# Redesigning a nanobody against a RelE family toxin, change by change

The target is a type II toxin-antitoxin system RelE family toxin from Gammaproteobacteria.

Target sequence: MYVKVSQRAMKAMESLPRDVQEKACRAVELLKTDNERSVKPQQLKGGRGLFYGRLNTRFRIVYSKKQDEITIVDFVDVENISKVMRFD

Starting nanobody, with both chains numbered sequentially: QVQLQESGGGLVQPGGSLRLSCAASGLTGSFNLLSWYRQAPGKERELVATTLLGSGSTQYADSVKGRFTISRDNAKNTVSLQMNSLKPEDTAVYYCNLRSWGIGTFDSYWGQGTQVTVSS

Backbone model:
Amino acid sequence: MYVKVSQRAMKAMESLPRDVQEKACRAVELLKTDNERSVKPQQLKGGRGLFYGRLNTRFRIVYSKKQDEITIVDFVDVENISKVMRFD
Amino acid sequence: QVQLQESGGGLVQPGGSLRLSCAASGLTGSFNLLSWYRQAPGKERELVATTLLGSGSTQYADSVKGRFTISRDNAKNTVSLQMNSLKPEDTAVYYCNLRSWGIGTFDSYWGQGTQVTVSS
Repeated sequence: MYVKVSQRAMKAMESLPRDVQEKACRAVELLKTDNERSVKPQQLKGGRGLFYGRLNTRFRIVYSKKQDEITIVDFVDVENISKVMRFD
Repeated sequence: QVQLQESGGGLVQPGGSLRLSCAASGLTGSFNLLSWYRQAPGKERELVATTLLGSGSTQYADSVKGRFTISRDNAKNTVSLQMNSLKPEDTAVYYCNLRSWGIGTFDSYWGQGTQVTVSS
């Protein structure tokens, strides 16, 4: 699985707590190696092909999928998950 | 090409100290997360300590807090793990991991590991 990283996700990564940054990197590795189930994926309502996976109780990884490619779109606090759809 | 080489492992008595080093070459990308992991026989690999290169911000596993210190030597492109008050439970192969994050790319690199044995 090829993984791309958006500029939005890069900025979000830099702002995450250190322990969450390590979990985010692990999540990307799982997506890259076809272990998507391990991030407990859910489809984002109204997200037009966006998915989110769990990093911990508070944070989520947001990504999209096309054929053999996953794009990491954002990392968000779960409280803000609905706002991702509103501003895209 | 990124290459990682661990060193500094060995045999030490309980209560002793060791300093592990991870030499990194070929670094690219704007975000580089360096982590120490360890794996004891029959156990899963576990996170020990992690740092963001550049900022120096750190995190430790609860089992090593207060005993281990991660640091960077900017002049030598090395990251070190100072391990104090070692216990038999710290016996493991220690691995250096680098996750390099650039615009459009993500890569993860592992060293070959260095053995740490804590025994009388």

Every structure and every outcome here was computed by a structure prediction model, and none has been confirmed by experiment.

## S35L and I103V

The starting design was the first parent. This design carried two changes. S35L put a larger, greasy side chain in the first binding loop, where Ser35 had only grazed the target's Glu22. I103V trimmed a side chain in the third loop, where Ile103 had no steady contact with the target.

The design ranked far lower than the parent, which stayed in place. The model no longer placed the nanobody with confidence, so there were no new contacts to read. The old contacts were too slight to explain so large a drop, and the two changes can't be separated.

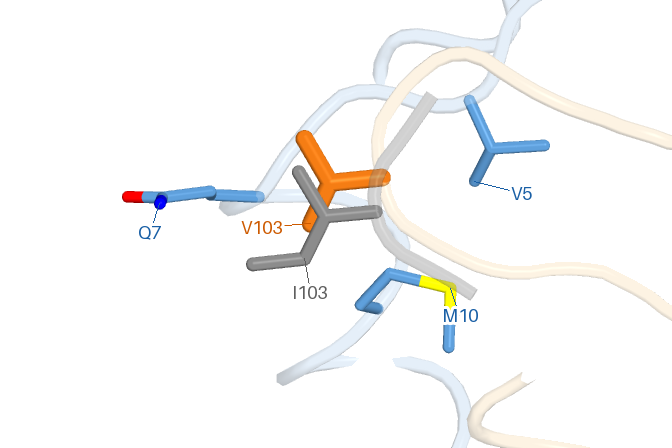
Close-up of I103V near the target's Val5, Gln7 and Met10, with the old side chain in gray, the new one in orange and target residues in blue. Throughout, dashed lines are the polar contacts of just the one model drawn; the discussion ignores those that don't recur across predictions.

## L33M and G104Q

Leu33, in the first loop, lay against the target's Glu22. Gly104, in the third loop, paired with Val5 through a hydrogen bond between the two backbones. L33M swapped one nonpolar side chain for another, and G104Q added a long polar one.

This design came out level with the parent, so the parent was kept. Met33 rested on Gln21 as well as Glu22, while Phe31 lost its contact with Glu14. Residue 104 kept its bond to Val5, probably because the backbone makes that bond whatever the side chain.

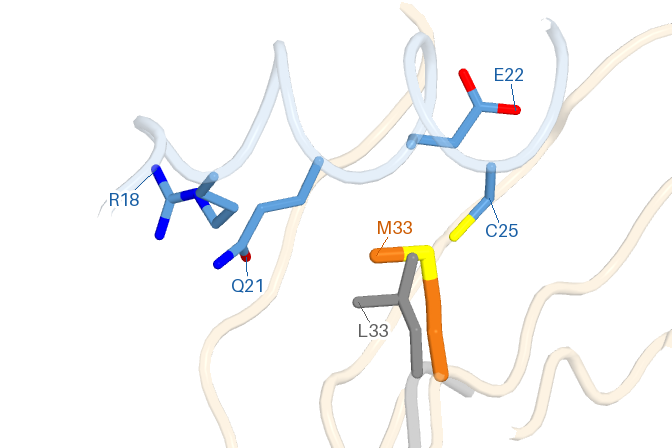
Close-up of L33M with the target's Arg18, Gln21, Glu22 and Cys25.

## L52E and F106D

Leu52, in the second loop, packed against the target's Arg18. Phe106, in the third loop, covered Cys25, Val28 and Glu29, and its backbone hydrogen-bonded to Lys32. Both changes replaced a nonpolar side chain with an acidic one.

Predicted affinity fell sharply, and the parent stayed. The model gave no trustworthy placement for either new residue. One plausible reason is that Asp106 gave up a broad nonpolar surface and brought a negative charge towards Glu29, though L52E may share the blame.

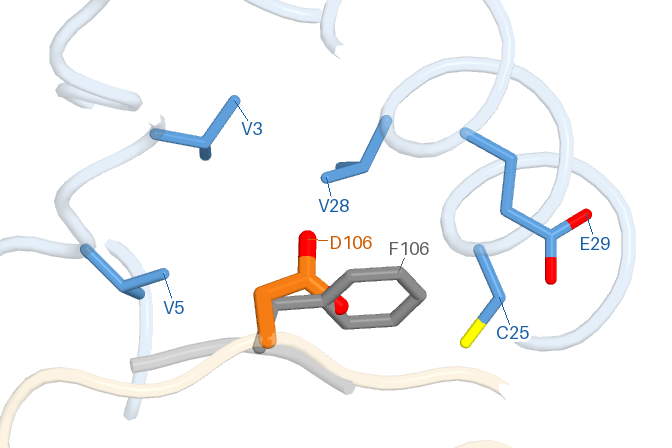
Close-up of F106D, laid onto the earlier design's pose, with the target's Val3, Val5, Cys25, Val28 and Glu29.

## T50Y and T58L

Next came two positions in the second loop region. Thr50 and Thr58 each made only light contact with the target's Arg18. T50Y brought in a large aromatic ring, and T58L a greasy side chain.

The modelled interface deteriorated, and the parent was retained. Its placement was no longer confident, so the fate of the Arg18 contacts can't be read. Both new side chains were bulkier than threonine, and crowding is a possible cause, but the pair doesn't show which change mattered.

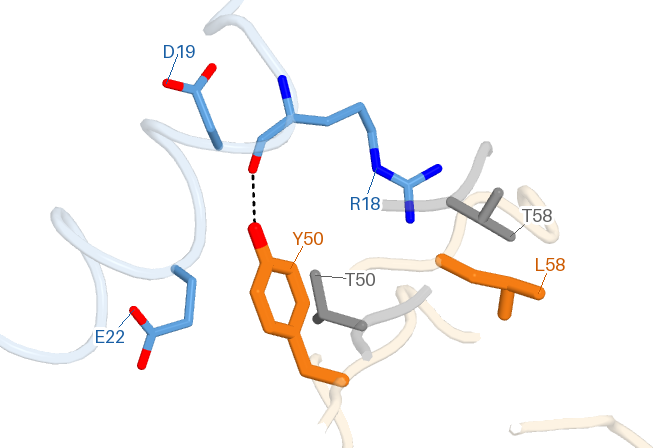
Close-up of T50Y and T58L with the target's Arg18, Asp19 and Glu22.

## G102N and G104N

Both changes fell in the third loop, and each replaced a glycine with asparagine. Gly102 just reached the target's Met10. Gly104 held the backbone-to-backbone hydrogen bond with Val5.

This design ranked higher and became the new parent, carrying Asn102 and Asn104. Yet its listed contacts were the same: residue 102 still grazed Met10, and residue 104 still paired with Val5 through its backbone. The contacts don't explain the gain, and it belongs to the pair.

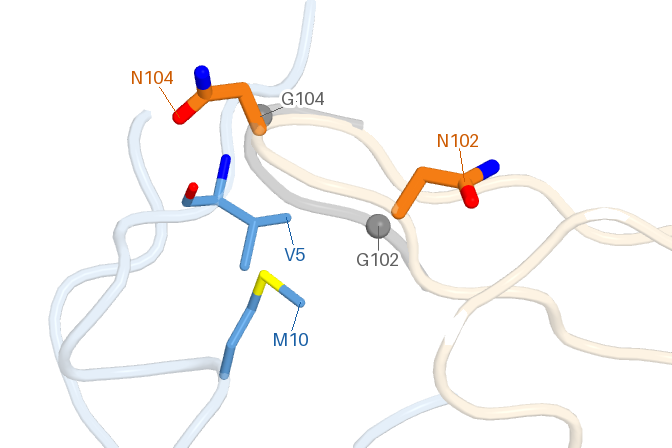
Close-up of G104N and G102N with the target's Val5 and Met10.

## T50W and F106W

In the new parent, Thr50 packed on the target's Arg18. Phe106 still covered Cys25, Val28 and Glu29, with its backbone bonded to Lys32. Here both positions received tryptophan, the largest side chain available.

The design was expected to hurt binding badly, and the parent stayed. No confident placement came back. Since Phe106 was already aromatic, the added size may have been the difficulty there, but T50W arrived in the same design and could equally be responsible.

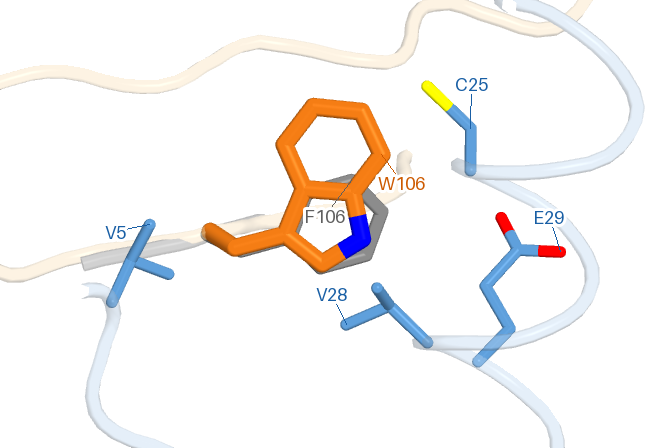
Close-up of F106W, laid onto the earlier design's pose, with the target's Val5, Cys25, Val28 and Glu29.

## F31Y

This was a single change in the first loop. Phe31 packed on the target's Met13, Glu14 and Gln21. Tyrosine keeps the aromatic ring and adds a polar hydroxyl group.

It ranked lower, and the parent was kept. Tyr31 did gain a hydrogen bond to Gln21 and still packed on Met13 and Gln21, but its contact with Glu14 was gone. Elsewhere, Ser55 lost its hydrogen bond to Arg18. The new polar contact apparently didn't make up for what was lost.

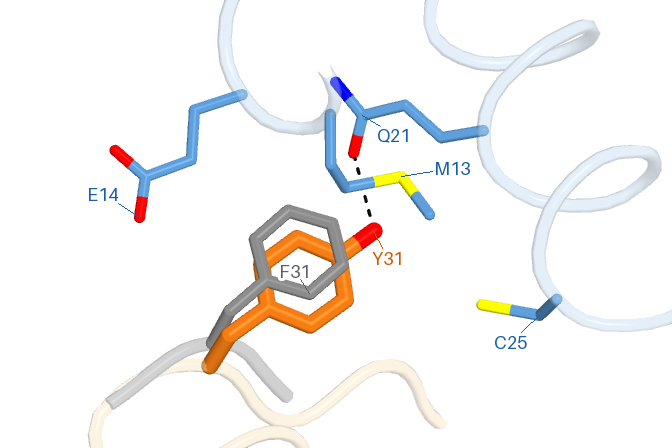
Close-up of F31Y with the target's Met13, Glu14, Gln21 and Cys25.

## R99Y

Arg99, in the third loop, formed salt bridges with the target's Glu22 and Glu29 and packed on Cys25. In the starting design it also sat close to Arg26, a residue of like charge. R99Y traded the positive charge for a neutral aromatic ring with a hydroxyl group.

Predicted affinity rose, and this design became the parent. Tyr99 packed on Cys25 and Glu29 and hydrogen-bonded to Glu29. Around it, Trp110 gained a bond to Glu29. Thr50 gained one to Arg18 and packed on Glu22 instead of Arg18, while Ser55 lost its bond to Arg18. Losing the positive charge near Arg26 may have outweighed losing the salt bridges.

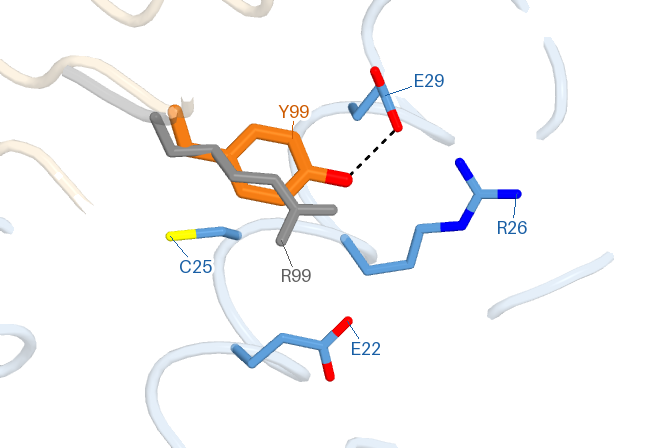
Close-up of R99Y with the target's Glu22, Cys25, Arg26 and Glu29.

## F31L

Back in the first loop, Phe31 now packed on the target's Met13 and Gln21. F31L kept the position nonpolar but removed the aromatic ring.

The modelled interface got worse, and the parent stood. Leu31 only brushed Glu14 and no longer packed on Met13 or Gln21, and Thr50 lost its hydrogen bond to Arg18. The smaller, non-aromatic side chain probably offered too little surface here.

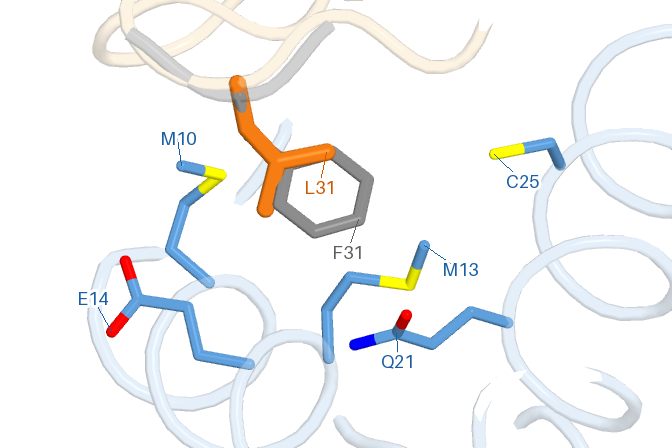
Close-up of F31L with the target's Met10, Met13, Glu14, Gln21 and Cys25.

## L33V and T50I

Leu33 still lay against the target's Glu22. Thr50 hydrogen-bonded to Arg18 through both its backbone and its side chain, and also packed on Glu22. L33V shortened the first side chain, and T50I replaced a small polar residue with a purely nonpolar one.

This design ranked far below the parent, which was kept. The model lost confidence in the placement. Isoleucine's side chain can't hydrogen-bond to Arg18 as threonine's did, which may have contributed, but the effect of L33V is tangled up with it.

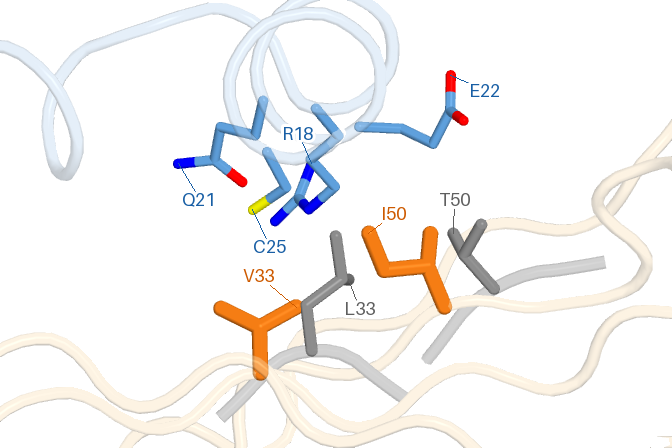
Close-up of T50I and L33V with the target's Arg18, Gln21, Glu22 and Cys25.

## L33K and T105F

L33K placed a positive charge where Leu33 packed on the target's Glu22. T105F put a large ring in the third loop, where Thr105 only skimmed Val5.

A large predicted loss followed, and the parent remained. Lys33 did form a salt bridge with Glu22 and still packed on it, while Phe105 touched Val3 and Val5 only lightly. Meanwhile Phe31 lost its packing on Gln21, and Thr50 lost both its hydrogen bond to Arg18 and its packing on Glu22. The added charge pairing evidently didn't offset the rest, though either change could have caused those losses.

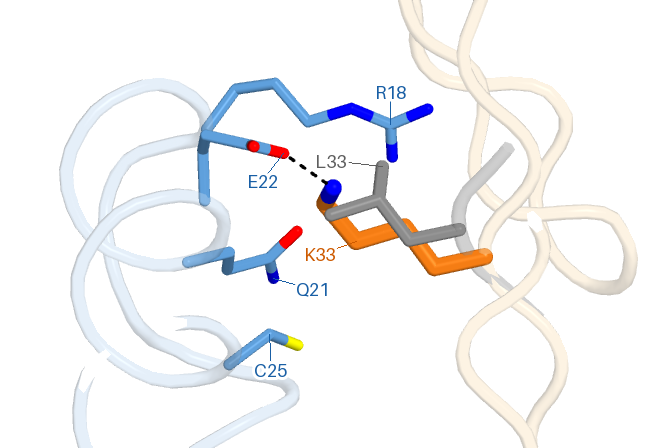
Close-up of L33K with the target's Arg18, Gln21, Glu22 and Cys25.

## Y99I and T105S

Tyr99, brought in earlier, packed on the target's Cys25 and Glu29 and hydrogen-bonded to Glu29. Thr105 touched Val5 lightly. Y99I removed both ring and hydroxyl, and T105S made a small polar residue slightly smaller.

The design ranked far lower, leaving the parent in place. Ile99 packed on Cys25 alone, while Ser105 still skimmed Val5. Leu33 gained packing on Cys25 and Phe106 on Lys32, but Phe106 left Cys25, Tyr37 lost its bond to Glu22, and Thr50 lost its bond to Arg18. Isoleucine's side chain can't form a hydrogen bond to Glu29, which probably accounts for part of the loss.

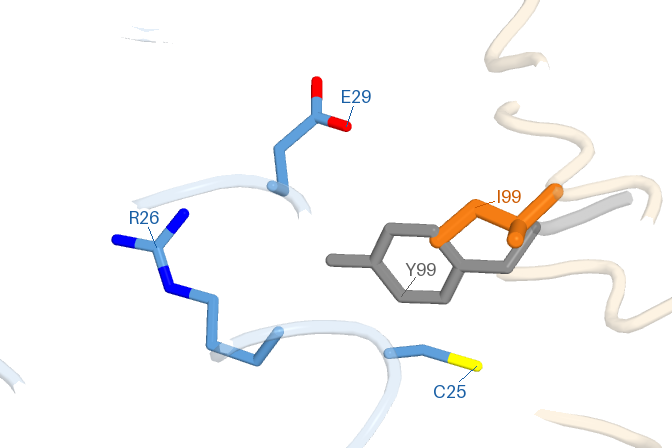
Close-up of Y99I with the target's Cys25, Arg26 and Glu29.

## N104S

Asn104, in the third loop, paired backbone to backbone with the target's Val5. N104S shortened the side chain and kept it polar.

Nothing much moved in the ranking, and the parent was kept. Ser104 held the same bond to Val5, and Gln59 gained a hydrogen bond from its side chain to the backbone of Asp19. The level result fits a position that contributes mainly through its backbone.

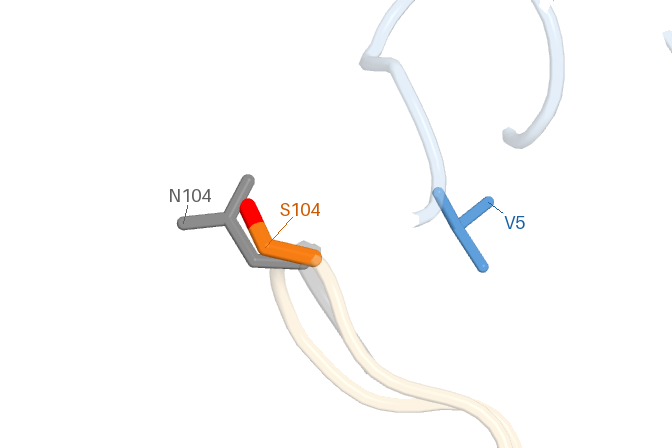
Close-up of N104S with the target's Val5.

## I103F and D107S

Both residues sat in the third loop. Ile103 lightly touched the target's Val5, and Asp107 formed a salt bridge with Lys32. I103F enlarged a nonpolar side chain, and D107S removed a negative charge.

Predicted affinity held steady, so the parent stayed. Phe103 touched Val5 and Met10, both lightly, and Ser107 only grazed Lys32. The salt bridge may have been worth little, or I103F may have made up for its loss; the pair can't say which.

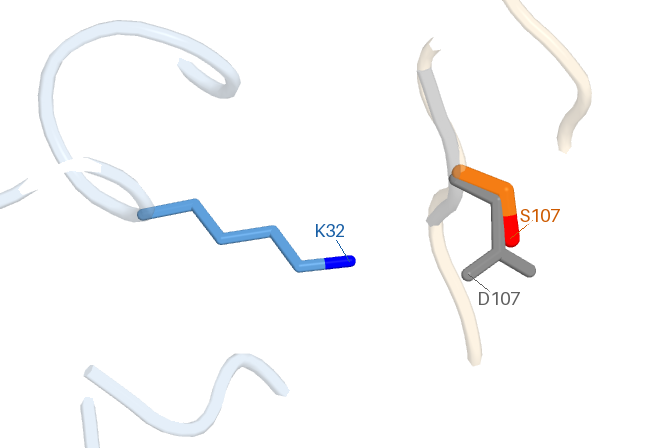
Close-up of D107S with the target's Lys32.

## N102M

Asn102 made light contact with the target's Val5 and Met10. N102M exchanged its polar side chain for a longer nonpolar one.

The design matched the parent and didn't replace it. Met102 had no steady contact with the target, so its nonpolar character gained nothing visible. The contacts lost were slight to begin with, which fits the lack of change.

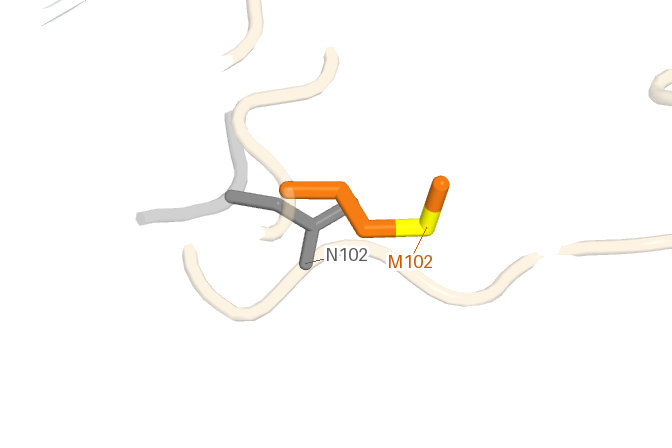
Close-up of N102M, with no target residue close enough to be drawn.

## N102K

At the same position, again starting from Asn102 and its light touches on the target's Val5 and Met10, N102K introduced a long, positively charged side chain.

Again the ranking was essentially unchanged, and the parent was kept. Lys102 grazed Met10 and formed no salt bridge. With no charged partner engaged, the new charge seems to have had little to work with.

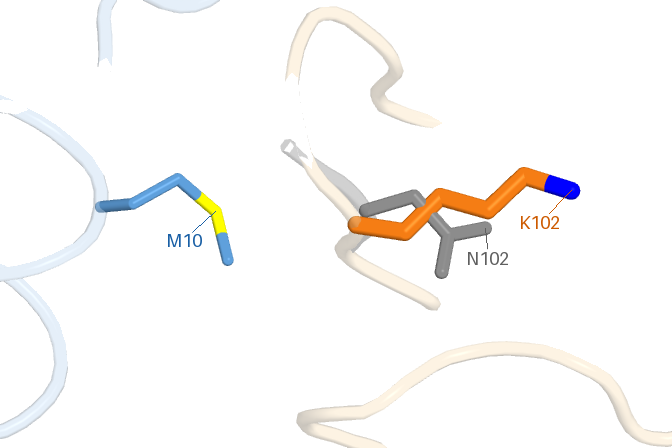
Close-up of N102K with the target's Met10.

## N104G and S108F

N104G returned residue 104 to the glycine of the starting design; Asn104 had been holding the backbone bond to the target's Val5. S108F, near the end of the third loop, replaced a small polar residue that packed on Glu29 and hydrogen-bonded to it.

The modelled interface improved, and this design became the parent, with Gly104 and Phe108. Gly104 kept the bond to Val5. Phe108 lost the hydrogen bond but packed on Glu29, Lys32 and Thr33. The wider contact of the larger ring is a likely reason, though the two changes weren't tested apart.

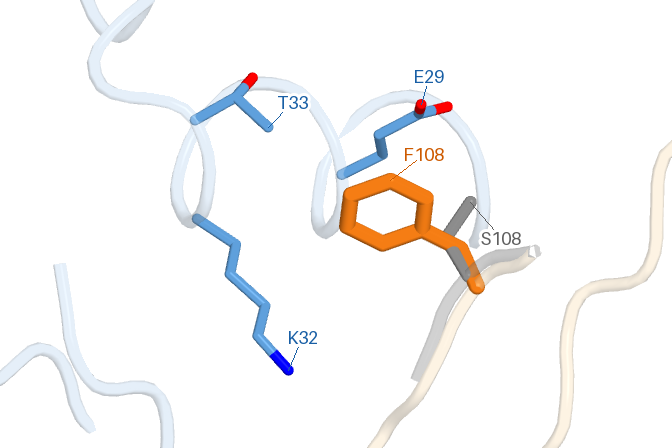
Close-up of S108F with the target's Glu29, Lys32 and Thr33.

## S30Y

Ser30, in the first loop, barely reached the target's Met10. S30Y offered a much larger aromatic side chain.

The design ranked about even with the parent and wasn't carried forward. Tyr30 did pack on Met10, so the contact grew without a predicted benefit. The contacts don't show what cancelled it.

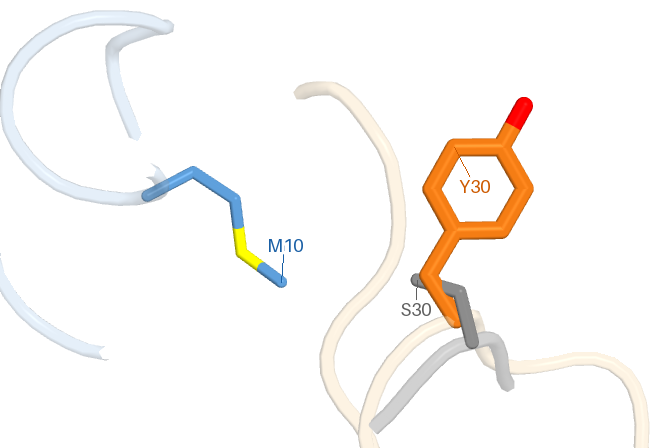
Close-up of S30Y with the target's Met10.

## The overall best

The best design was the parent carrying Tyr99, Asn102, Gly104 and Phe108. Against the start, its net changes were R99Y, G102N and S108F, and it ranked far higher, with a confidently predicted interface.

Final nanobody sequence: QVQLQESGGGLVQPGGSLRLSCAASGLTGSFNLLSWYRQAPGKERELVATTLLGSGSTQYADSVKGRFTISRDNAKNTVSLQMNSLKPEDTAVYYCNLYSWNIGTFDFYWGQGTQVTVSS

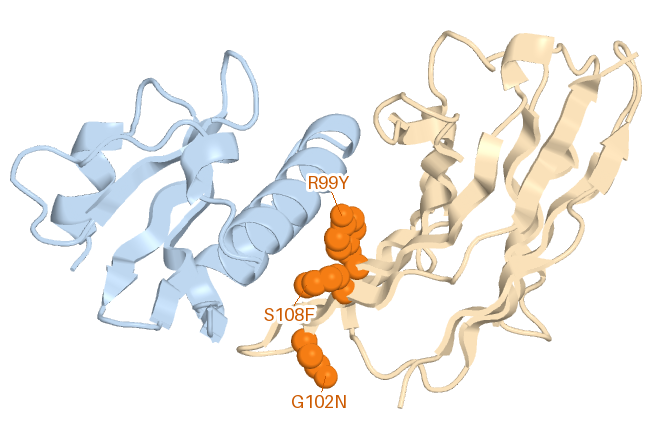
The whole final complex, with the target in pale blue, the binder in pale orange and the side chains that differ from the start as orange spheres.

## What this target wants from a binder

The predictions favor a mostly nonpolar and aromatic surface, with a few well-placed hydrogen bonds. In the first loop, position 31 favored phenylalanine: tyrosine and leucine each ranked lower on their own. Position 33 accepted leucine or methionine against the target's Glu22. Valine and lysine there appeared only in designs that fell far, each alongside another change.

In the third loop, tyrosine at 99 beat arginine in a clean comparison, and it suits a spot beside Cys25 and Glu29. Isoleucine there did badly, but together with T105S. Phenylalanine at 106 is the safe choice, since aspartate and tryptophan both came in designs that collapsed, again with partners. Phenylalanine at 108 looks favorable, with the same caution. Trp101, never altered, touched Val5, Met10, Met13, Cys25, Val28 and Phe75, so it is sensible to keep.

Position 104 needs its backbone bond to Val5; glycine, asparagine, glutamine and serine all kept it. Position 102 tolerated asparagine, methionine and lysine alike. In the second loop, small, polar Thr50 near Arg18 is favored, because tyrosine, tryptophan and isoleucine all appeared in designs that ranked lower, though never alone.

What to avoid, then, is bulk at position 50, acidic residues in place of Leu52 or Phe106, and trust in any single new contact. A salt bridge to Glu22, a hydrogen bond to Gln21 and packing on Met10 each appeared in a design that ranked no higher than its parent.